# Nanobody substitutions against a stress-response A/B barrel protein

A surface that mixes small nonpolar side chains with charged ones poses a chemical problem: a binder has to cover the nonpolar parts without stranding a charge away from water. The site considered here is such a surface, mostly helical, on a stress-response A/B barrel domain-containing protein from Agaricomycetes. The binder is a nanobody (VHH). All structures and binding outcomes below are computational predictions, and none comes from an assay.

Target sequence: MSTTSADPAISRFLGFKFKEGTTDEQKANAVKGLFKLYEDLARYVNQGPVGGKSLAQGPSRRFDYMFTVEFKNAAARDAFSASPEHEGGKTRLAPIVEDVLAYDYVKEEYGF

Starting nanobody: EVQLVESGGGLVQAGGSLRLSCVASGITLSNNELAWYRQPPGNERDWVATILNDELFYADSVKGRFTVSRDNAKNTLYLQMNSLEPEDTATYYCWDQDDKIWGQGTLVTVSS

Here is the predicted structure of the unmutated complex.
Amino acid sequence: MSTTSADPAISRFLGFKFKEGTTDEQKANAVKGLFKLYEDLARYVNQGPVGGKSLAQGPSRRFDYMFTVEFKNAAARDAFSASPEHEGGKTRLAPIVEDVLAYDYVKEEYGF
Amino acid sequence: EVQLVESGGGLVQAGGSLRLSCVASGITLSNNELAWYRQPPGNERDWVATILNDELFYADSVKGRFTVSRDNAKNTLYLQMNSLEPEDTATYYCWDQDDKIWGQGTLVTVSS
């Protein structure tokens, strides 16, 4: 039994795709809202969001903006996602967002 | 009927204390996250304090003055508010994350 095992921090990779016709101003406001959301819920967050506009080109471009985030642990990640602030953020983005990618993982150390 | 009911609000002079209670009925209060929010007159609902598992979090504006706690045997969440200031005037709501429900609110008025 280990007392050092725990509650590892959870990393998240976020991607956003905006609907056709979304203006640059709307996109900028959405990104600003994302940063505000993470500031408001900073109690659950170790780091981020860090990221920006996708550099992908051509028809394979899937997401317009991408960010990384680190939550304190799984409980904090779940609390963040279920918060009233987060639900409000989702409602404000729904009219202009076509798709959201969110993949969570625990950072692993590779000894090389 | 499933509900959260806040009580303990009222009129108090600056520097005074109040203890708010939030009693759950029809459900057991969440073990993951329980929180207090407040809505000052004419303003948005603001976060005040959270219990996430055994870890406690406080908004900067209330640190050192407010204490959140729970009593599982009484299915009750508490907020002890000391050194109250007029800026603490608001309707106080409890929030249960797992059940995603709000209480009805209890009004706290702090007079100068």

Numbering runs sequentially along each chain and follows no antibody scheme. Substitutions are always in the binder. Each candidate is built on the reference, the best design so far, and compared with it.

In the starting model, binder framework residues Y37, W47 and W102 meet target R43, P84 and E85. The binder's CDR loops reach target R43, Y44, A79, A82 and P84.

## 1. T50I and F57D

What T50I and F57D produce is weaker predicted binding. In the reference, these CDR2 residues lie by target R43: T50 grazes it and Y44, while F57 packs against it. The candidate has no reliable pose. Aspartate could in principle pair with arginine, but any such gain seems not to offset the removal of a ring and a hydroxyl.

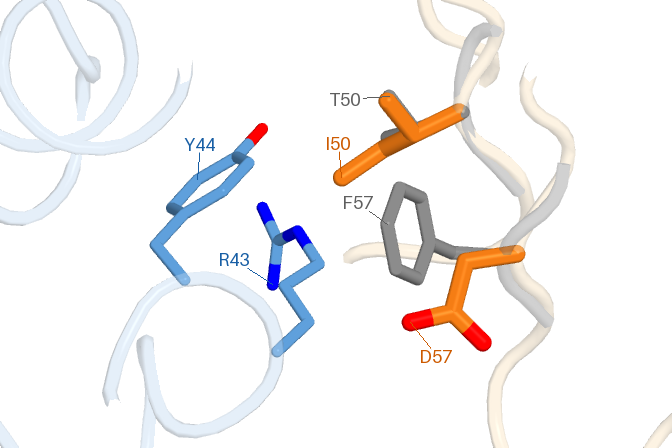
T50I and F57D laid onto the reference pose near target R43 and Y44, with old side chains gray, new ones orange and target residues blue. In every panel, a dashed line is a polar contact in that particular model; the text counts only contacts that most of the models share.

## 2. N32K and L52A

The computed outcome of N32K with L52A is a loss of binding. N32, in CDR1, has no stable contact, whereas L52, in CDR2, rests on target Y44 and A79. Shortening the leucine may leave a gap in this arrangement, but the candidate cannot be placed with confidence, and the added lysine could also contribute.

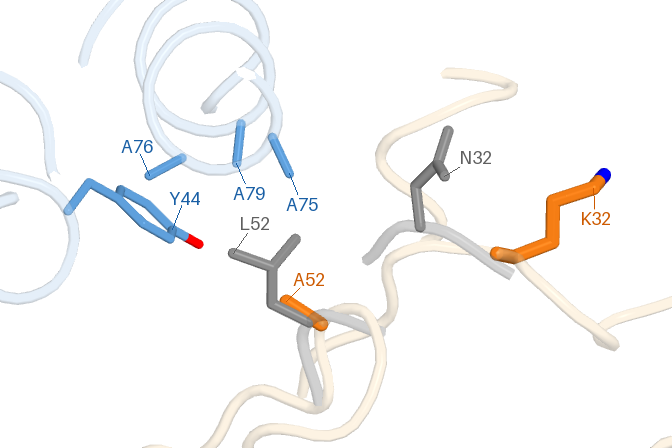
L52A and N32K laid onto the reference pose beside target Y44, A75, A76 and A79.

## 3. E33D and L52I

Against the reference, E33D with L52I likely loses on binding. E33, in CDR1, hydrogen-bonds to target Y44, which L52 also touches. Both substitutions keep their chemical class but change shape: aspartate is shorter, and isoleucine branches nearer the backbone. No dependable pose emerges, suggesting that reach or shape matters here.

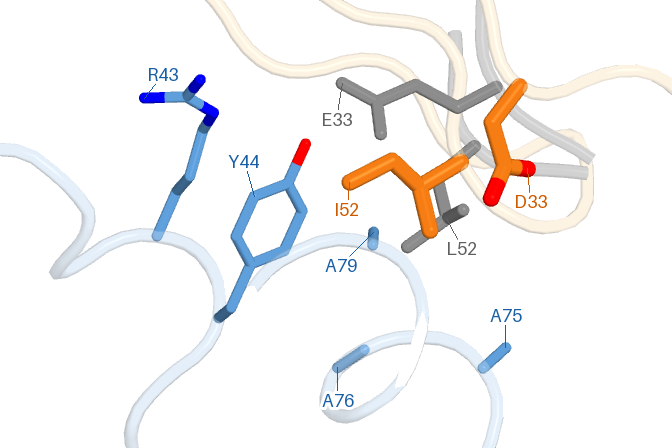
L52I and E33D laid onto the reference pose near target R43, Y44 and A79.

## 4. L52A, N53D, Q97R and D99E

The candidate carrying L52A, N53D, Q97R and D99E has weaker predicted binding than the reference. It trims L52 and adds charge both at N53, which brushes target A75 from CDR2, and at Q97, which lies on target A79 and A82 from CDR3. D99, also in CDR3, has no lasting contact. Alanines offer a charge no partner, but with the pose unresolved the cause stays open.

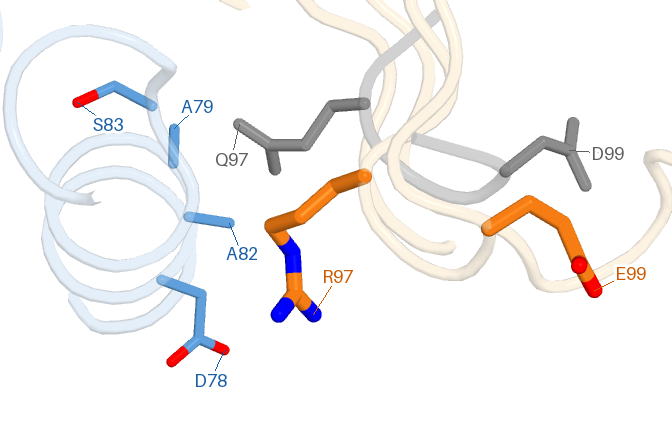
Q97R and D99E shown with target D78, A79, A82 and S83.

## 5. L52F and F57Q

Following L52F and F57Q, the target is expected to be bound less well than by the reference. CDR2 gains a ring where leucine fits against target Y44 and A79, and loses the ring that covers target R43. The model finds no convincing placement, so crowding at 52 and lost packing at 57 are both possible.

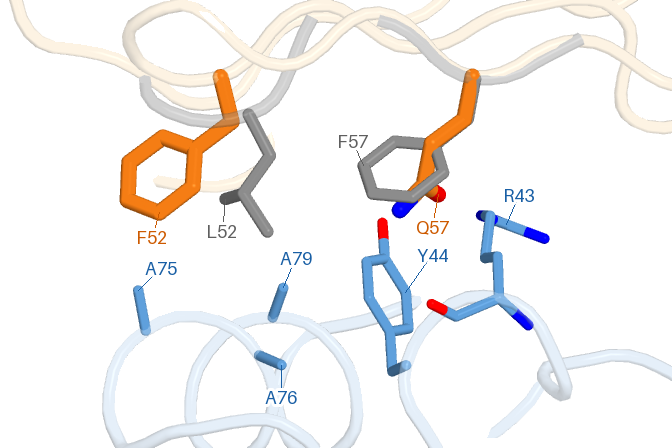
L52F and F57Q laid onto the reference pose near target R43, Y44 and A79.

## 6. N32R and E33I

Versus the reference, N32R with E33I is predicted to bind worse. In CDR1, arginine replaces a residue with no settled contact, and isoleucine cannot make the hydrogen bond from E33 to target Y44. The pair also makes the loop more positive. The pose is uncertain, and neither substitution can be singled out.

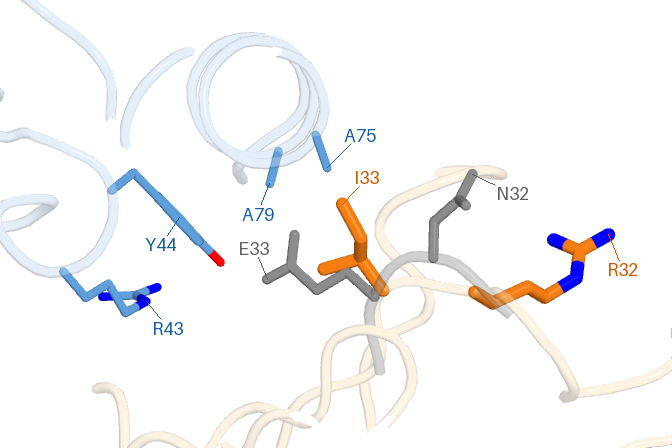
E33I and N32R laid onto the reference pose near target R43, Y44, A75 and A79.

## 7. E33M and F57W

E33M and F57W together produce weaker modelled binding. Methionine has roughly glutamate's length but lacks the carboxylate that bonds to target Y44, and tryptophan enlarges the ring lying on target R43. No trustworthy pose shows which matters. The starting design remains the reference.

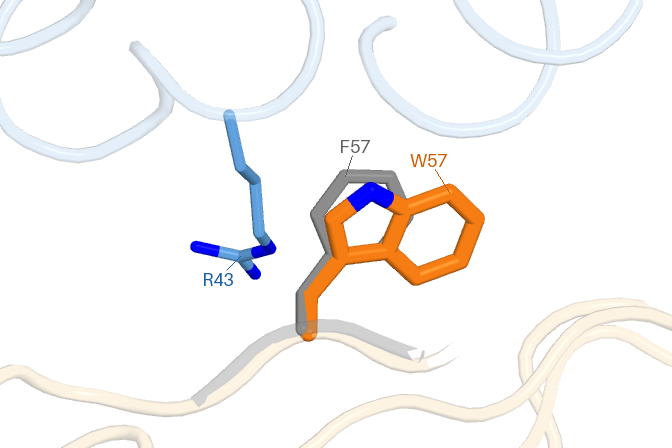
F57W laid onto the reference pose beside target R43.

## 8. Q97I

The predicted outcome of Q97I is an improvement in binding. Glutamine at this CDR3 position touches target A79 and A82, while isoleucine keeps only A79. Neighboring contacts rearrange: binder T50 now packs on target Y44 and hydrogen-bonds to it in place of E33, and binder L52 reaches target A75. The benefit may come from removing an amide from the alanine surface, or from this adjustment of CDR2. Q97I is carried forward.

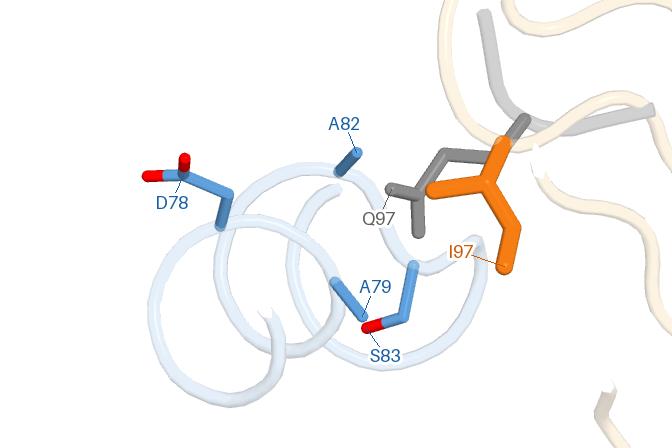
Q97I beside target D78, A79, A82 and S83.

## 9. E33I, I97S, D98K and D99E

Against the reference, the combination of E33I, I97S, D98K and D99E likely wins on binding. The pose shifts. Position 33, which had no stable contact, now puts isoleucine against target D78 and A82, and S97 sits on A82 instead of A79. K98 and E99, in CDR3, stay clear of the target like their predecessors.

In CDR2, F57 moves from target R43 to Y44, while T50 and L52 stop packing on Y44. Binder E55 settles on target A75, though near the like charge of target D7. E33I also appears in candidate 6, so its value may depend on its neighbors and the pose. All four substitutions enter the reference, with the credit undivided.

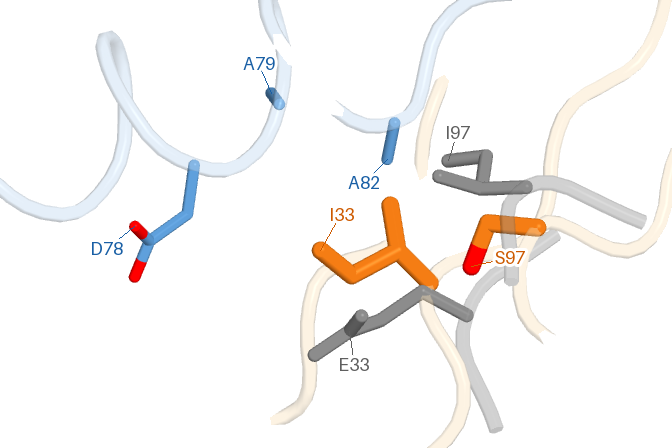
I97S and E33I near target D78, A79 and A82, with the old binder laid onto the new pose.

## 10. I33E and L52A

The I33E and L52A candidate has stronger computed binding than the reference. Glutamate keeps the packing on target D78 and A82, despite bringing a negative charge close to D78. Alanine retains only A79 of the leucine's contacts with target A75, D78 and A79. New hydrogen bonds join binder N53 to target D78 and binder E55 to target N73.

A smaller residue at 52 may let CDR2 approach more closely in the shifted pose, which would help explain why candidates 2 and 4 fare differently with L52A. Both substitutions are kept.

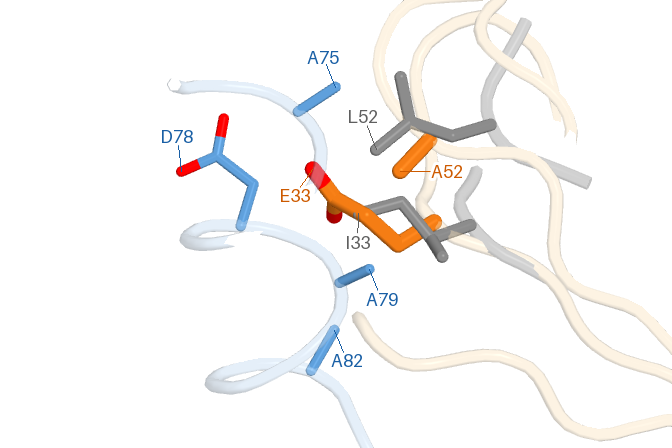
I33E and L52A beside target A75, D78, A79 and A82.

## 11. E33D and S97T

Following E33D and S97T, the target is predicted to be bound far less well than by the reference. Aspartate only skims target D78 and no longer packs on A82. Threonine still touches A82, but binder A52 loses target A79. Aspartate plausibly keeps the acid's repulsion while giving up its packing, although threonine's extra methyl may also disturb the fit.

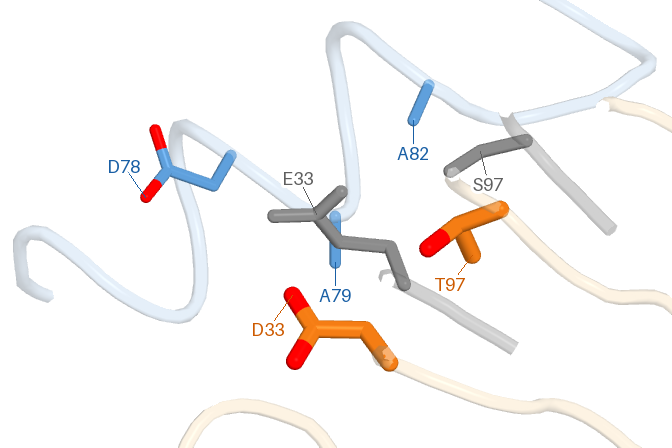
E33D and S97T beside target D78, A79 and A82.

## 12. E33L and A52G

Versus the reference, E33L with A52G is expected to bind about equally well. Leucine packs on target D78 and A82 without the charge conflict. Glycine, however, gives up target A79, and the hydrogen bond from binder N53 to D78 disappears. Gains and losses may cancel, and the reference is unchanged.

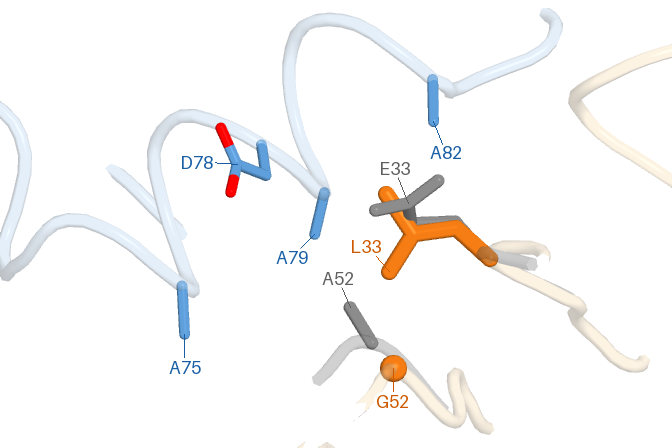
E33L and A52G beside target A75, D78, A79 and A82.

## 13. E33V and N53K

What E33V and N53K produce is tighter predicted binding. Valine removes the acid next to target D78 and packs on D78, A79 and A82. Lysine exchanges asparagine's contact with target A75 and hydrogen bond to D78 for a salt bridge with D78. Binder A52 loses A79. Target D78 now faces an opposite charge instead of a like one, a reasonable explanation, although neither substitution is tested alone. This candidate becomes the reference.

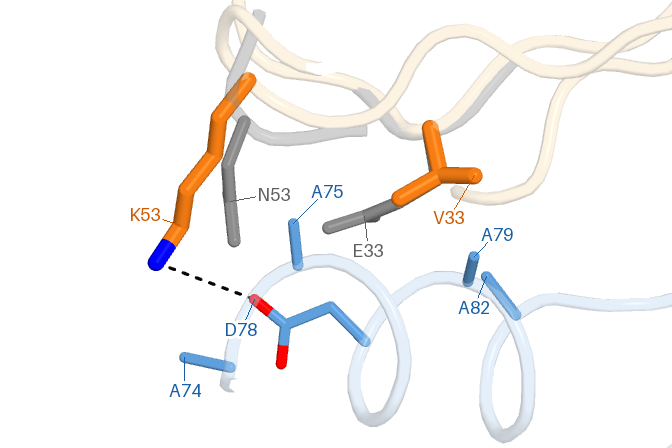
E33V and N53K beside target A75, D78, A79 and A82.

## 14. T50K

The computed outcome of T50K is a large loss of binding. In the reference, this CDR2 threonine hydrogen-bonds to target Y44. With lysine, no credible pose remains. A long, charged side chain probably cannot fit where the short hydroxyl does. Candidate 1, with isoleucine here, is also consistent with a preference for a small polar residue.

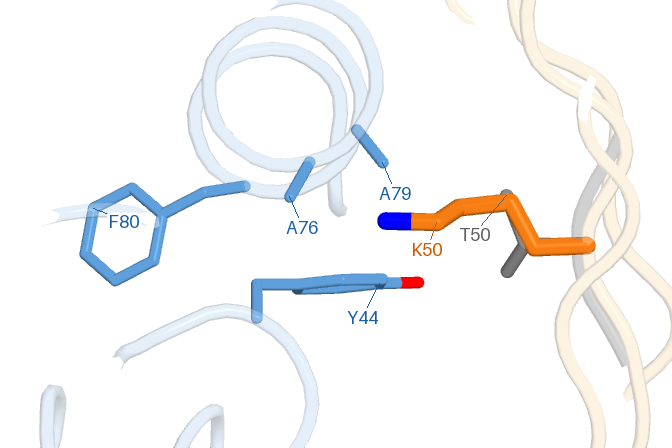
T50K laid onto the reference pose near target Y44, A76, A79 and F80.

## 15. L56D and W95P

Against the reference, L56D with W95P likely loses on binding by a wide margin. L56, in CDR2, makes no regular contact. W95, in CDR3, hydrogen-bonds to the backbone of target A82 and packs on S83 and P84. Proline has neither the broad ring nor the hydrogen-bond donor, and it constrains the backbone. It is the likelier culprit, though the candidate has no secure pose to confirm this.

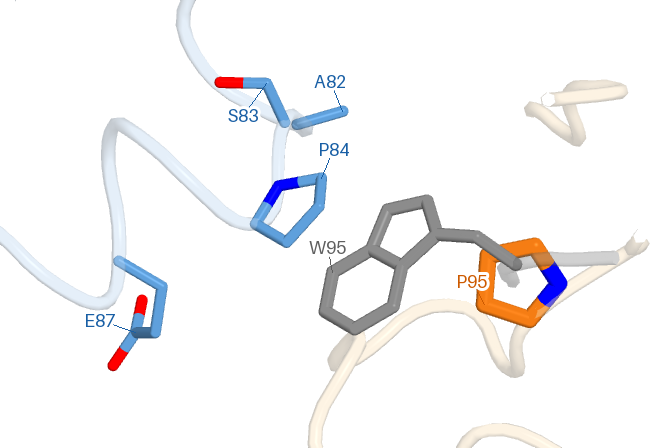
W95P beside target A82, S83, P84 and E87.

## 16. V33F

The V33F candidate has weaker predicted binding than the reference. Phenylalanine touches the same target residues as valine, D78, A79 and A82, so the contacts do not explain the difference. The ring may simply be too bulky to sit comfortably against this helix.

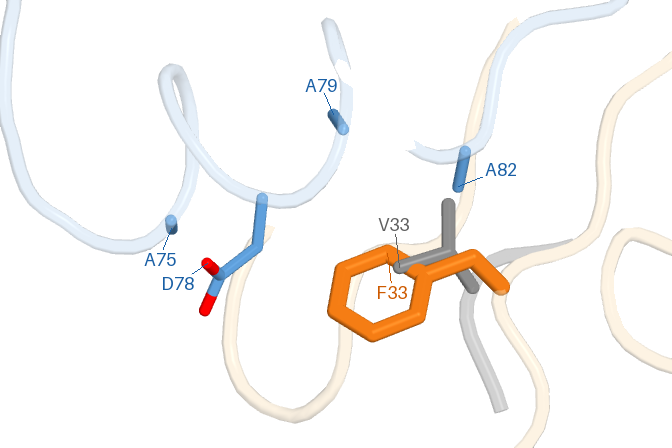
V33F beside target A75, D78, A79 and A82.

## 17. W95R and K100L

Following W95R and K100L, binding is expected to be much weaker than that of the reference. Arginine keeps target P84 but loses S83 and the hydrogen bond to the A82 backbone. K100, in CDR3, packs on target E87 and forms a salt bridge with it, while leucine hardly reaches it. Binder Y37 also loses its hydrogen bond to target R43 and its packing on E85. Relieving the like-charge approach of K100 to target K90 apparently does not compensate.

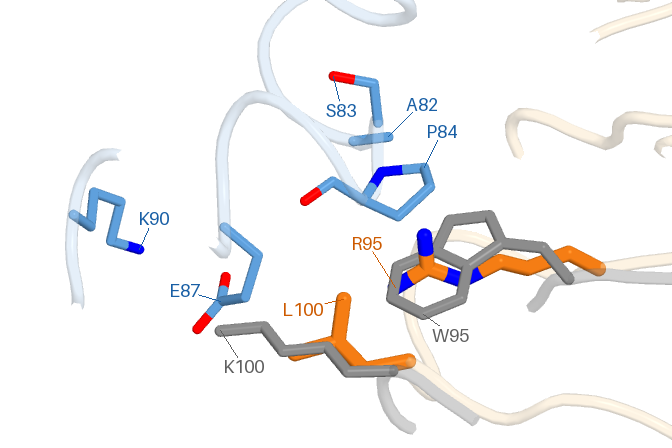
W95R and K100L beside target A82, S83, P84, E87 and K90.

## The resulting design

Candidate 13 is the best overall, with a confidently modelled interface and far stronger predicted binding than the start. Its net substitutions are E33V, L52A, N53K, Q97S, D98K and D99E.

Sequence: EVQLVESGGGLVQAGGSLRLSCVASGITLSNNVLAWYRQPPGNERDWVATIAKDELFYADSVKGRFTVSRDNAKNTLYLQMNSLEPEDTATYYCWDSKEKIWGQGTLVTVSS

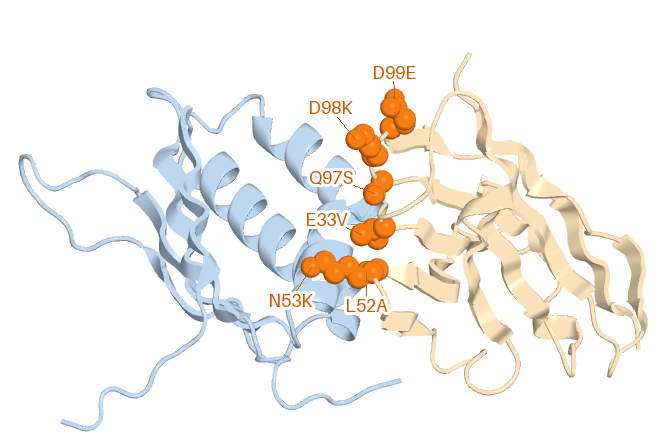
The whole final complex, with the target pale blue, the binder pale orange and side chains that differ from the start as orange spheres.

## What this target wants from a binder

The predictions favor compact side chains against the target helix running from A75 to A82: valine at binder position 33, alanine at 52 and serine at 97. They favor lysine at 53 opposite target D78. These choices arrive in combinations, and those at 33 and 52 appear to depend on the pose.

Around them, the models favor keeping binder T50 as a hydrogen-bond partner for target Y44, and F57 as an aromatic cover for target Y44, A75 and A76. Binder W95 supplies a broad ring and a hydrogen bond along target A82 to P84, and binder K100 pairs with target E87. Framework residues Y37, W47 and W102 hold target R43, P84 and E85, while binder E55 hydrogen-bonds to target N73.

The predictions disfavor lysine at 50 and phenylalanine at 33. Less directly, since other substitutions accompany them, they argue against aspartate at 33 and against replacing F57 or W95.